# Fitting an antibody to the acidic strands of a PepSY protein

The binder covers a stretch of β-strand rich in aspartate and glutamate, along with neighbouring loops and the edge of a helix. This surface belongs to Propeptide PepSY and peptidase M4 from Pseudomonadota, possibly a single domain of it, and the binder is an antibody Fv.

Target: MAHNAKVTMAEARTIALKAHPGKITDEELEKENGGSGLRYSFDIRQGKVTHEVGVDAQSGKVLENKEEGPNPD

Starting design: VH: QVQLQQSGPRLVRPSQTLSLTCAISGDSINSNFVKWSWIRQSPSRGLEWLGRTFYREDVTNKYAVSVESRITVNPDTSRNQFTLQLNSVTPEDTALYYCARLQTGVPPSGVFAYWGQGTLVTVSS VL: QSALTQPASVSGSPGQSITISCTGTSSDIGGRDFIHWYQQHPDKAPKVLLYEVNKRPSGVSSRFSGSKSGNTASLTISGLQAEDQADYHCQSLRSLGKPVFGGGTKLTVL

Predicted starting complex, target first:
Amino acid sequence: MAHNAKVTMAEARTIALKAHPGKITDEELEKENGGSGLRYSFDIRQGKVTHEVGVDAQSGKVLENKEEGPNPD
Amino acid sequence: QVQLQQSGPRLVRPSQTLSLTCAISGDSINSNFVKWSWIRQSPSRGLEWLGRTFYREDVTNKYAVSVESRITVNPDTSRNQFTLQLNSVTPEDTALYYCARLQTGVPPSGVFAYWGQGTLVTVSS
Amino acid sequence: QSALTQPASVSGSPGQSITISCTGTSSDIGGRDFIHWYQQHPDKAPKVLLYEVNKRPSGVSSRFSGSKSGNTASLTISGLQAEDQADYHCQSLRSLGKPVFGGGTKLTVL
């Protein structure tokens, strides 16, 4: 793990689905400000609504859980 | 060794559908940590990401807003390939089209390290 | 059009150093470290030159280096050589799943 992550994608997926149950439609490893600076980002669909859930790759804390707009870019 | 081989027509008339195929060798279309993508390039727009197909339990697709109403990207598991369909084309869709593989979840993440050879598609009457 | 702004062209002489900028927002550049650079020679697909701001893949010369300050990422080519004449593209990974490219920079070696 060249990115110094302590949480795997599989572990982060479990954490994200616990924070927002639904169907994962996208997943990505990102380096961005906030938390440790390294996170797993998930799009999780629940009905017609999608949330973006961010899980810190070092601590496993949920950094973000927000509804995506109808046209996310 | 991953290789992406493109095929499809190079001349398309306005209002018709542009259709391209990307055949994958050395990897599987169902790989969990890759997003299979289409990118085009023109002098006026540079490189432009169009969309991708991604397998996570089911196939999920994501498209650029600029083409969202006209684009479909379809995986074909039995042939280990994926296609681009772009409907209702205009001369502004004239570009060099690439398929590419985006790796996610492991380093180097978020890069396109494998590209097809490119297909120059001209949209004209 | 492209969310990331690059100069359209840059030129330099053999042996010189040149820098190509890539400017975006804090959402595109300033708050992110997944900023990548591609080199593209005529009639070829782009090739990864740098990833994650400043990391070089195996086989890429140490003459290529990268940095980021504020909302601008920079590619520096030292000891410019004729084969460096190519197009250079920056890329960020904007919010989940949507790569964003700069407009590209044509480097001419004179």

All structures and outcomes here are computed predictions, plausible but unverified by experiment. Numbering runs sequentially along each chain instead of following an antibody convention. The starting design is the first lead.

## Design 1: heavy-chain K35H and light-chain R32N

True or false: K35H with R32N would outperform the current lead in binding.

Prediction: False, it would fall far short. In CDR-H1, heavy-chain Lys35 forms salt bridges with target Asp26 and Glu28 and hydrogen-bonds to the Glu27 backbone. In CDR-L1, light-chain Arg32 pairs with target Glu30 and Glu32. The mutant cannot be placed reliably on the target. Losing these pairings probably hurts, though neither mutation can be singled out.

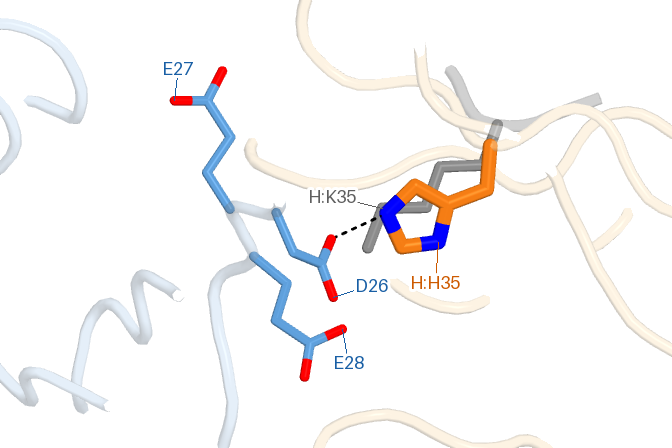
Heavy-chain K35H, with the old side chain gray, the new one orange, and target Asp26, Glu27 and Glu28 blue. In every panel, a dashed line is a polar contact in that particular model; the discussion ignores those that don't recur across predictions.

## Design 2: light-chain F34E

Would the F34E variant bind less well than the current lead?

Prediction: No, about as well. Light-chain Phe34, in CDR-L1, rests against target His3, Leu29, Glu30 and Lys31. Glutamate keeps the last two contacts and adds a hydrogen bond to the Lys31 backbone, perhaps offsetting the lost packing. The mutation is not kept.

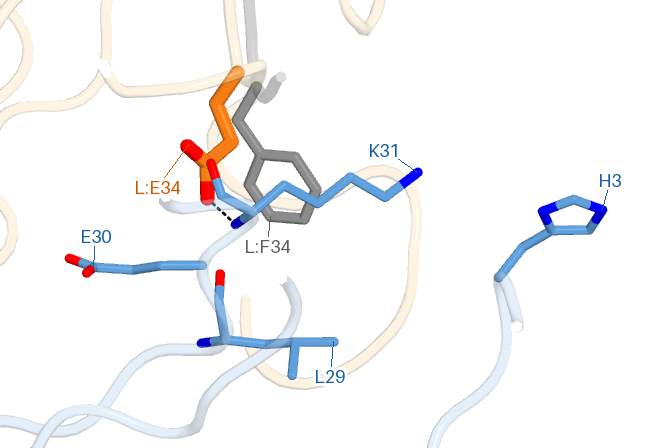
Light-chain F34E beside target His3, Leu29, Glu30 and Lys31.

## Design 3: heavy-chain K35H and F54Y

How would you describe the impact of K35H with F54Y on binding?

Prediction: Strongly negative, most likely. Heavy-chain Phe54, in CDR-H2, lies against target Asp26 and Glu27. Tyrosine adds a hydroxyl there, while a shorter, mostly neutral histidine replaces heavy-chain Lys35. No dependable pose emerges. Suspicion falls on K35H, shared with design 1, but its effect is not isolated.

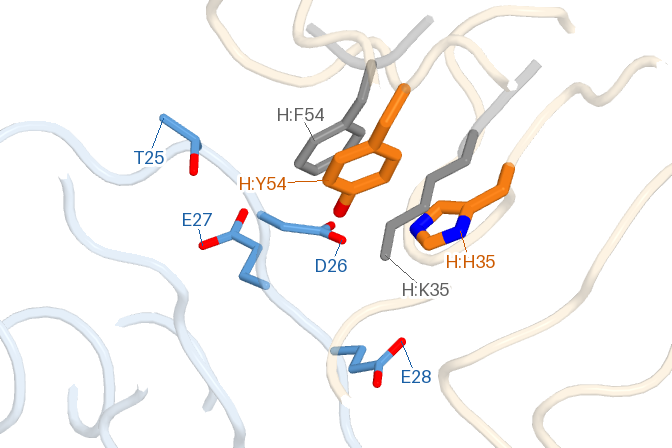
Heavy-chain K35H and F54Y beside target Thr25 through Glu28.

## Design 4: heavy-chain G110K

Is the G110K variant worth pursuing for binding?

Prediction: No, it binds worse. Heavy-chain Gly110, in CDR-H3, only grazes target Glu28. Lysine offers a complementary charge, yet the mutant's placement is uncertain. There may be too little room for a long side chain.

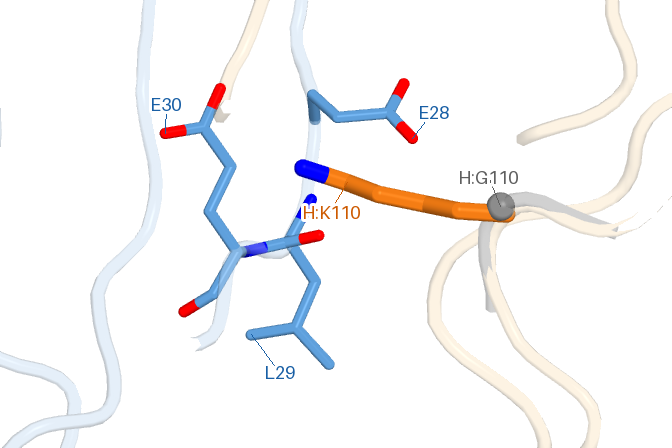
Heavy-chain G110K, laid onto the earlier design's pose, near target Glu28, Leu29 and Glu30.

## Design 5: heavy-chain K35N

True or false: the K35N variant would outperform the current lead.

Prediction: False, it would bind far worse. Asparagine is short and neutral, unable to replace lysine's salt bridges to target Asp26 and Glu28, and no convincing complex results. This single mutation suggests that the site depends on how lysine presents its charge.

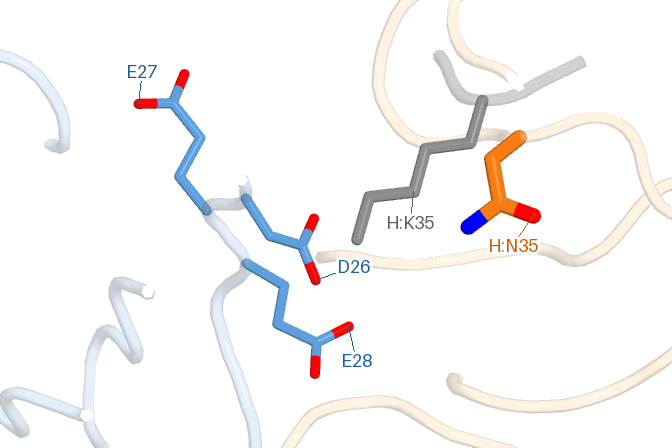
Heavy-chain K35N beside target Asp26, Glu27 and Glu28.

## Design 6: light-chain R32Q

Would the R32Q variant bind less well than the current lead?

Prediction: Yes, less well. Glutamine can donate hydrogen bonds but lacks the charge that pairs light-chain Arg32 with target Glu30 and Glu32. The new contacts are unresolved, so the lost salt bridges are only a likely explanation.

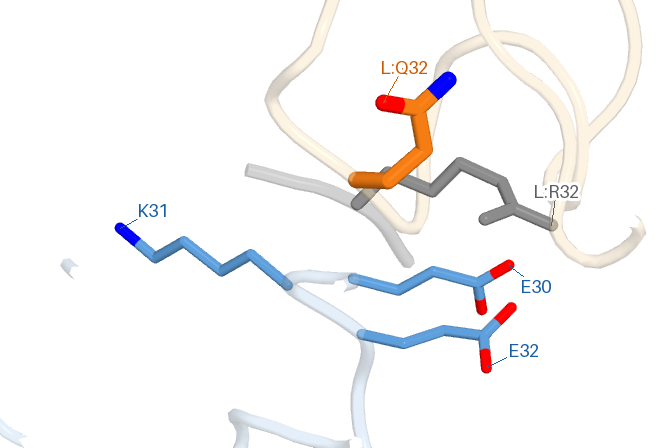
Light-chain R32Q beside target Glu30, Lys31 and Glu32.

## Design 7: heavy-chain K35R

How would you describe the impact of K35R on binding?

Prediction: Strongly negative, most likely. Arginine keeps the positive charge that faces target Asp26 and Glu28, yet yields no reliable pose. Charge alone seems insufficient: the broad guanidinium group may not fit where lysine's compact tip does.

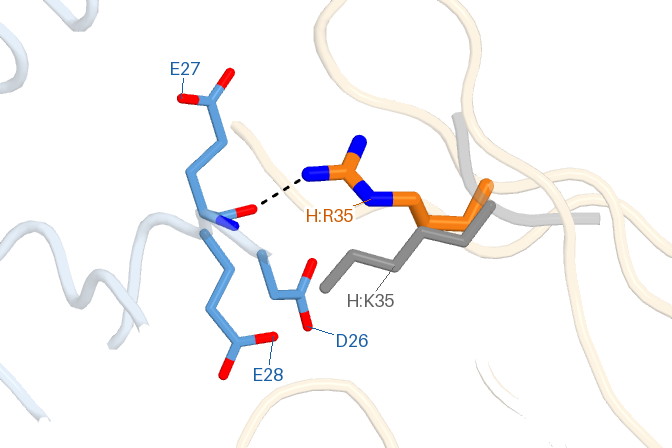
Heavy-chain K35R beside target Asp26, Glu27 and Glu28.

## Design 8: light-chain S95D

Is the S95D variant worth pursuing for binding?

Prediction: No, it binds worse. Light-chain Ser95, in CDR-L3, makes only glancing contact with target Glu30. The mutant's position is unclear, but this acidic surface plausibly repels an added carboxylate.

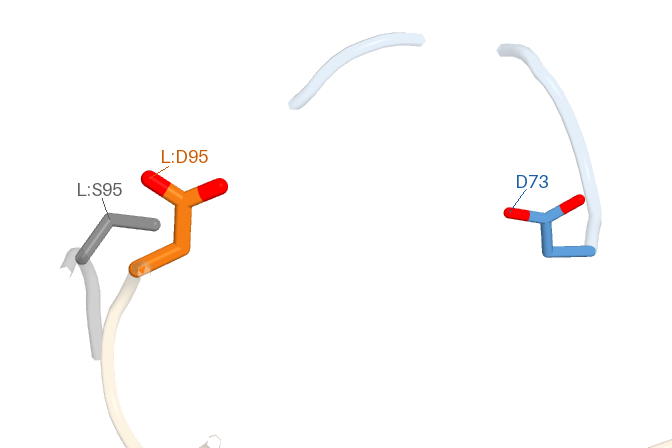
Light-chain S95D with target Asp73.

## Design 9: heavy-chain K35T

True or false: the K35T variant would bind better than the current lead.

Prediction: False, it would underperform badly. Short, branched and uncharged, threonine cannot reproduce the salt bridges to target Asp26 and Glu28, and no trustworthy pose appears. The position seems to need both lysine's charge and its shape.

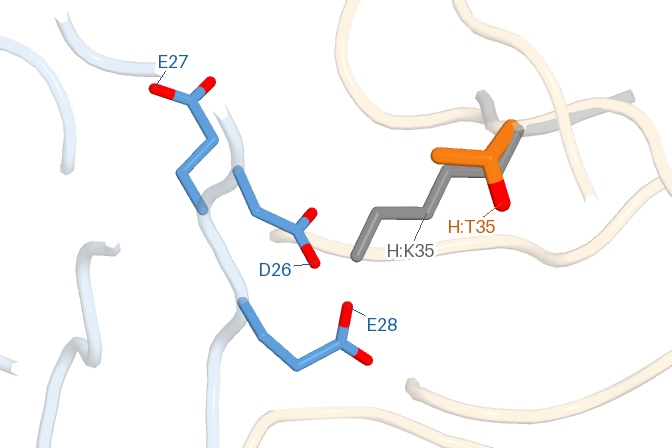
Heavy-chain K35T, laid onto the earlier design's pose, near target Asp26, Glu27 and Glu28.

## Design 10: heavy-chain F33L and light-chain L96I

Would F33L with L96I bind less well than the current lead?

Prediction: No, it would bind far better. In CDR-H1, heavy-chain Phe33 touches target Met9, whereas leucine finds no steady partner. In CDR-L3, light-chain Leu96 contacts target Asp43 and Glu52, whereas isoleucine settles against Asp26, Glu27, Ser41 and Phe42. Branching nearer the backbone may suit these strands, but neither mutation can take sole credit. Both carry forward in the new lead.

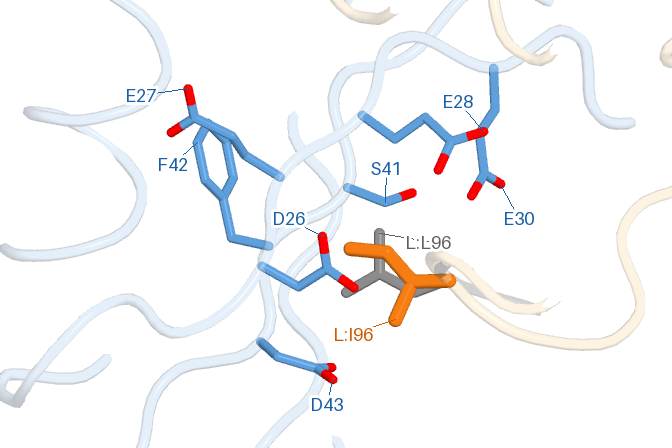
Light-chain L96I among target Asp26, Glu27, Glu28, Glu30, Ser41, Phe42 and Asp43.

## Design 11: heavy-chain R56V

How would you describe the impact of R56V on binding?

Prediction: Positive, most likely. Heavy-chain Arg56, in CDR-H2, forms a salt bridge with target Glu27 but also presses against the like-charged target Arg13. Valine instead makes hydrophobic contact with target Ile24, and heavy-chain Leu33 now reaches target Met9. Relieved repulsion and new packing probably outweigh the lost bridge. This design becomes the current lead.

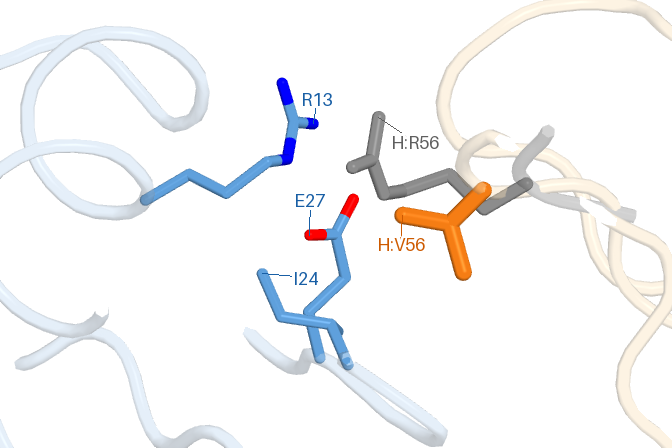
Heavy-chain R56V beside target Arg13, Ile24 and Glu27.

## Design 12: heavy-chain T104P

Is the T104P variant worth pursuing for binding?

Prediction: No, it binds far worse. Heavy-chain Thr104, in CDR-H3, hydrogen-bonds to target Glu28 and the Leu29 backbone. Proline still touches Glu28 but makes neither bond, having no hydroxyl or backbone NH. That loss probably matters, and the rigid ring may also distort the loop.

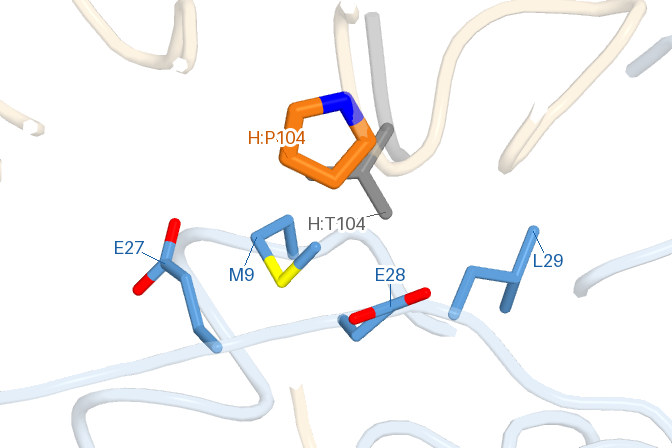
Heavy-chain T104P with target Met9, Glu27, Glu28 and Leu29.

## Design 13: light-chain K55E and I96V

True or false: K55E with I96V would outperform the current lead.

Prediction: False, it would underperform. Light-chain Lys55, in CDR-L2, sits near the like-charged target Lys31; glutamate removes that repulsion but gains no stable contact. Light-chain Val96 leaves isoleucine's site on target Asp26, Ser41, Phe42 and Asp43 for target Glu68 and Pro72. Lost strand packing may outweigh any electrostatic relief, although the two effects cannot be separated.

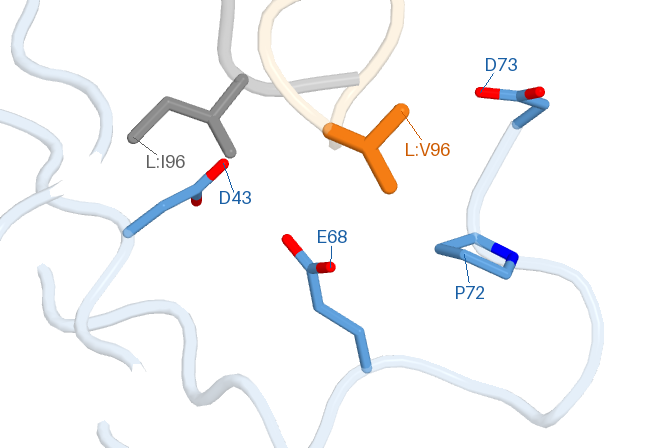
Light-chain I96V, with the old binder laid onto the new pose, near target Asp43, Glu68, Pro72 and Asp73.

## Design 14: light-chain L93R

Would the L93R variant bind less well than the current lead?

Prediction: No, it would bind better. Light-chain Leu93, in CDR-L3, lies against target Glu28 and Glu30 without balancing their charge. Arginine forms salt bridges with both and with target Glu52. Heavy-chain Lys35 gives up its bridge to Glu28, but pairing with this acidic cluster apparently more than compensates. L93R joins the current lead.

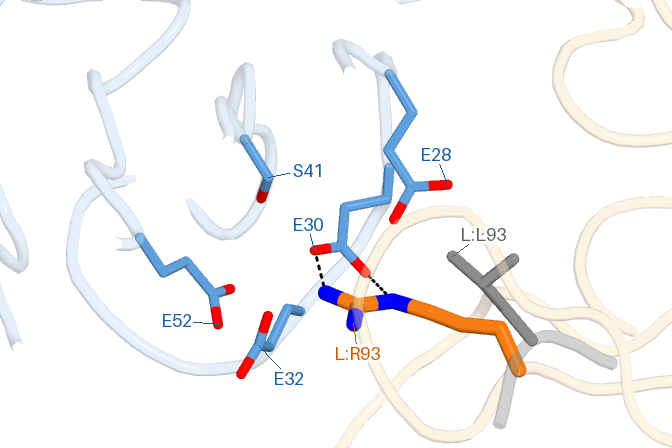
Light-chain L93R among target Glu28, Glu30, Glu32, Ser41 and Glu52.

## Design 15: light-chain E52R

How would you describe the impact of E52R on binding?

Prediction: Negative, most likely. Light-chain Glu52, in CDR-L2, hydrogen-bonds to target His3 and pairs with target Lys31. Arginine bridges to target Glu30 instead, and the binder shifts. The heavy chain loses its salt bridge to target Lys23 and hydrogen bonds to target Asn71, which may cost more than the new pairing gains.

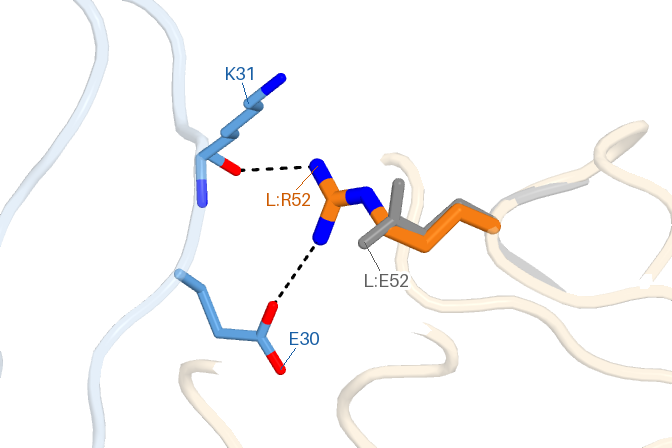
Light-chain E52R, with the old binder laid onto the new pose, near target Glu30 and Lys31.

## Design 16: light-chain I96F

Is the I96F variant worth pursuing for binding?

Prediction: No, it binds worse. Light-chain Ile96 nestles against target Asp26, Glu28, Ser41, Phe42 and Asp43. Phenylalanine keeps only Asp43 of these, spreading over target Thr50, His51, Glu52, Lys66 and Glu68, while heavy-chain framework contacts with target Asn71 disappear. The ring seems too bulky for isoleucine's niche.

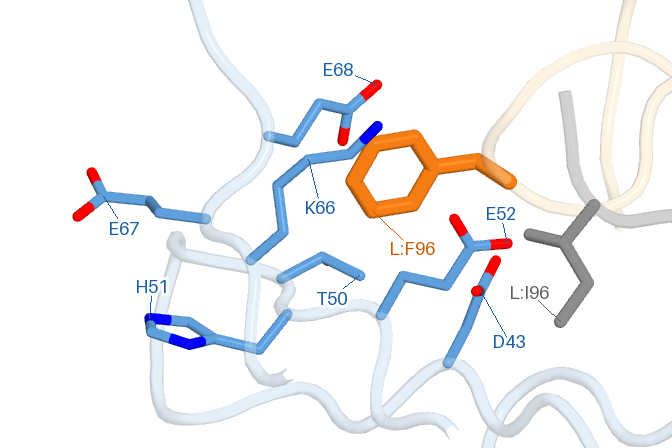
Light-chain I96F beside target Asp43, Thr50 through Glu52, and Lys66 through Glu68.

## What this target wants from a binder

Design 14 is the best overall and is predicted to bind far better than the start. It carries heavy-chain F33L and R56V with light-chain L93R and L96I.

Final design: VH: QVQLQQSGPRLVRPSQTLSLTCAISGDSINSNLVKWSWIRQSPSRGLEWLGRTFYVEDVTNKYAVSVESRITVNPDTSRNQFTLQLNSVTPEDTALYYCARLQTGVPPSGVFAYWGQGTLVTVSS VL: QSALTQPASVSGSPGQSITISCTGTSSDIGGRDFIHWYQQHPDKAPKVLLYEVNKRPSGVSSRFSGSKSGNTASLTISGLQAEDQADYHCQSRRSIGKPVFGGGTKLTVL

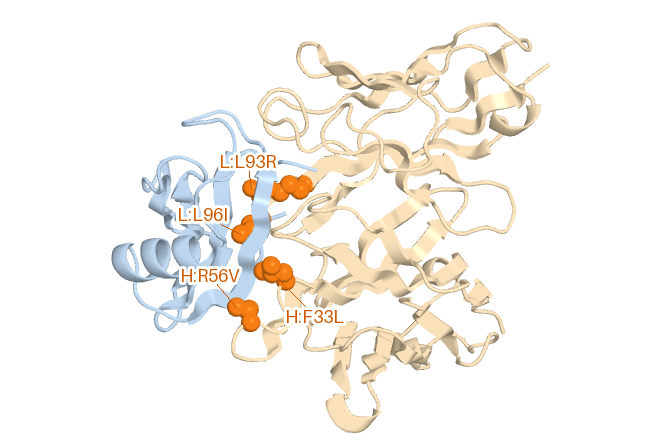
The final complex, with the target pale blue, the binder pale orange and side chains that differ from the start as orange spheres.

The predictions favor well-placed positive charges along the acidic strands: lysine specifically at heavy-chain 35, facing target Asp26, and arginines at light-chain 32 and 93, facing the glutamates. They also favor hydrogen-bonding threonine at heavy-chain 104 and a small hydrophobic residue at heavy-chain 56, against target Ile24. At light-chain 96, isoleucine appears the best fit, though only phenylalanine is compared with it in isolation.

They argue against adding positive charge indiscriminately, whether near target Arg13, in place of light-chain Glu52 or at heavy-chain Gly110. They also disfavor aspartate at light-chain 95, proline at heavy-chain 104 and a bulky ring at light-chain 96.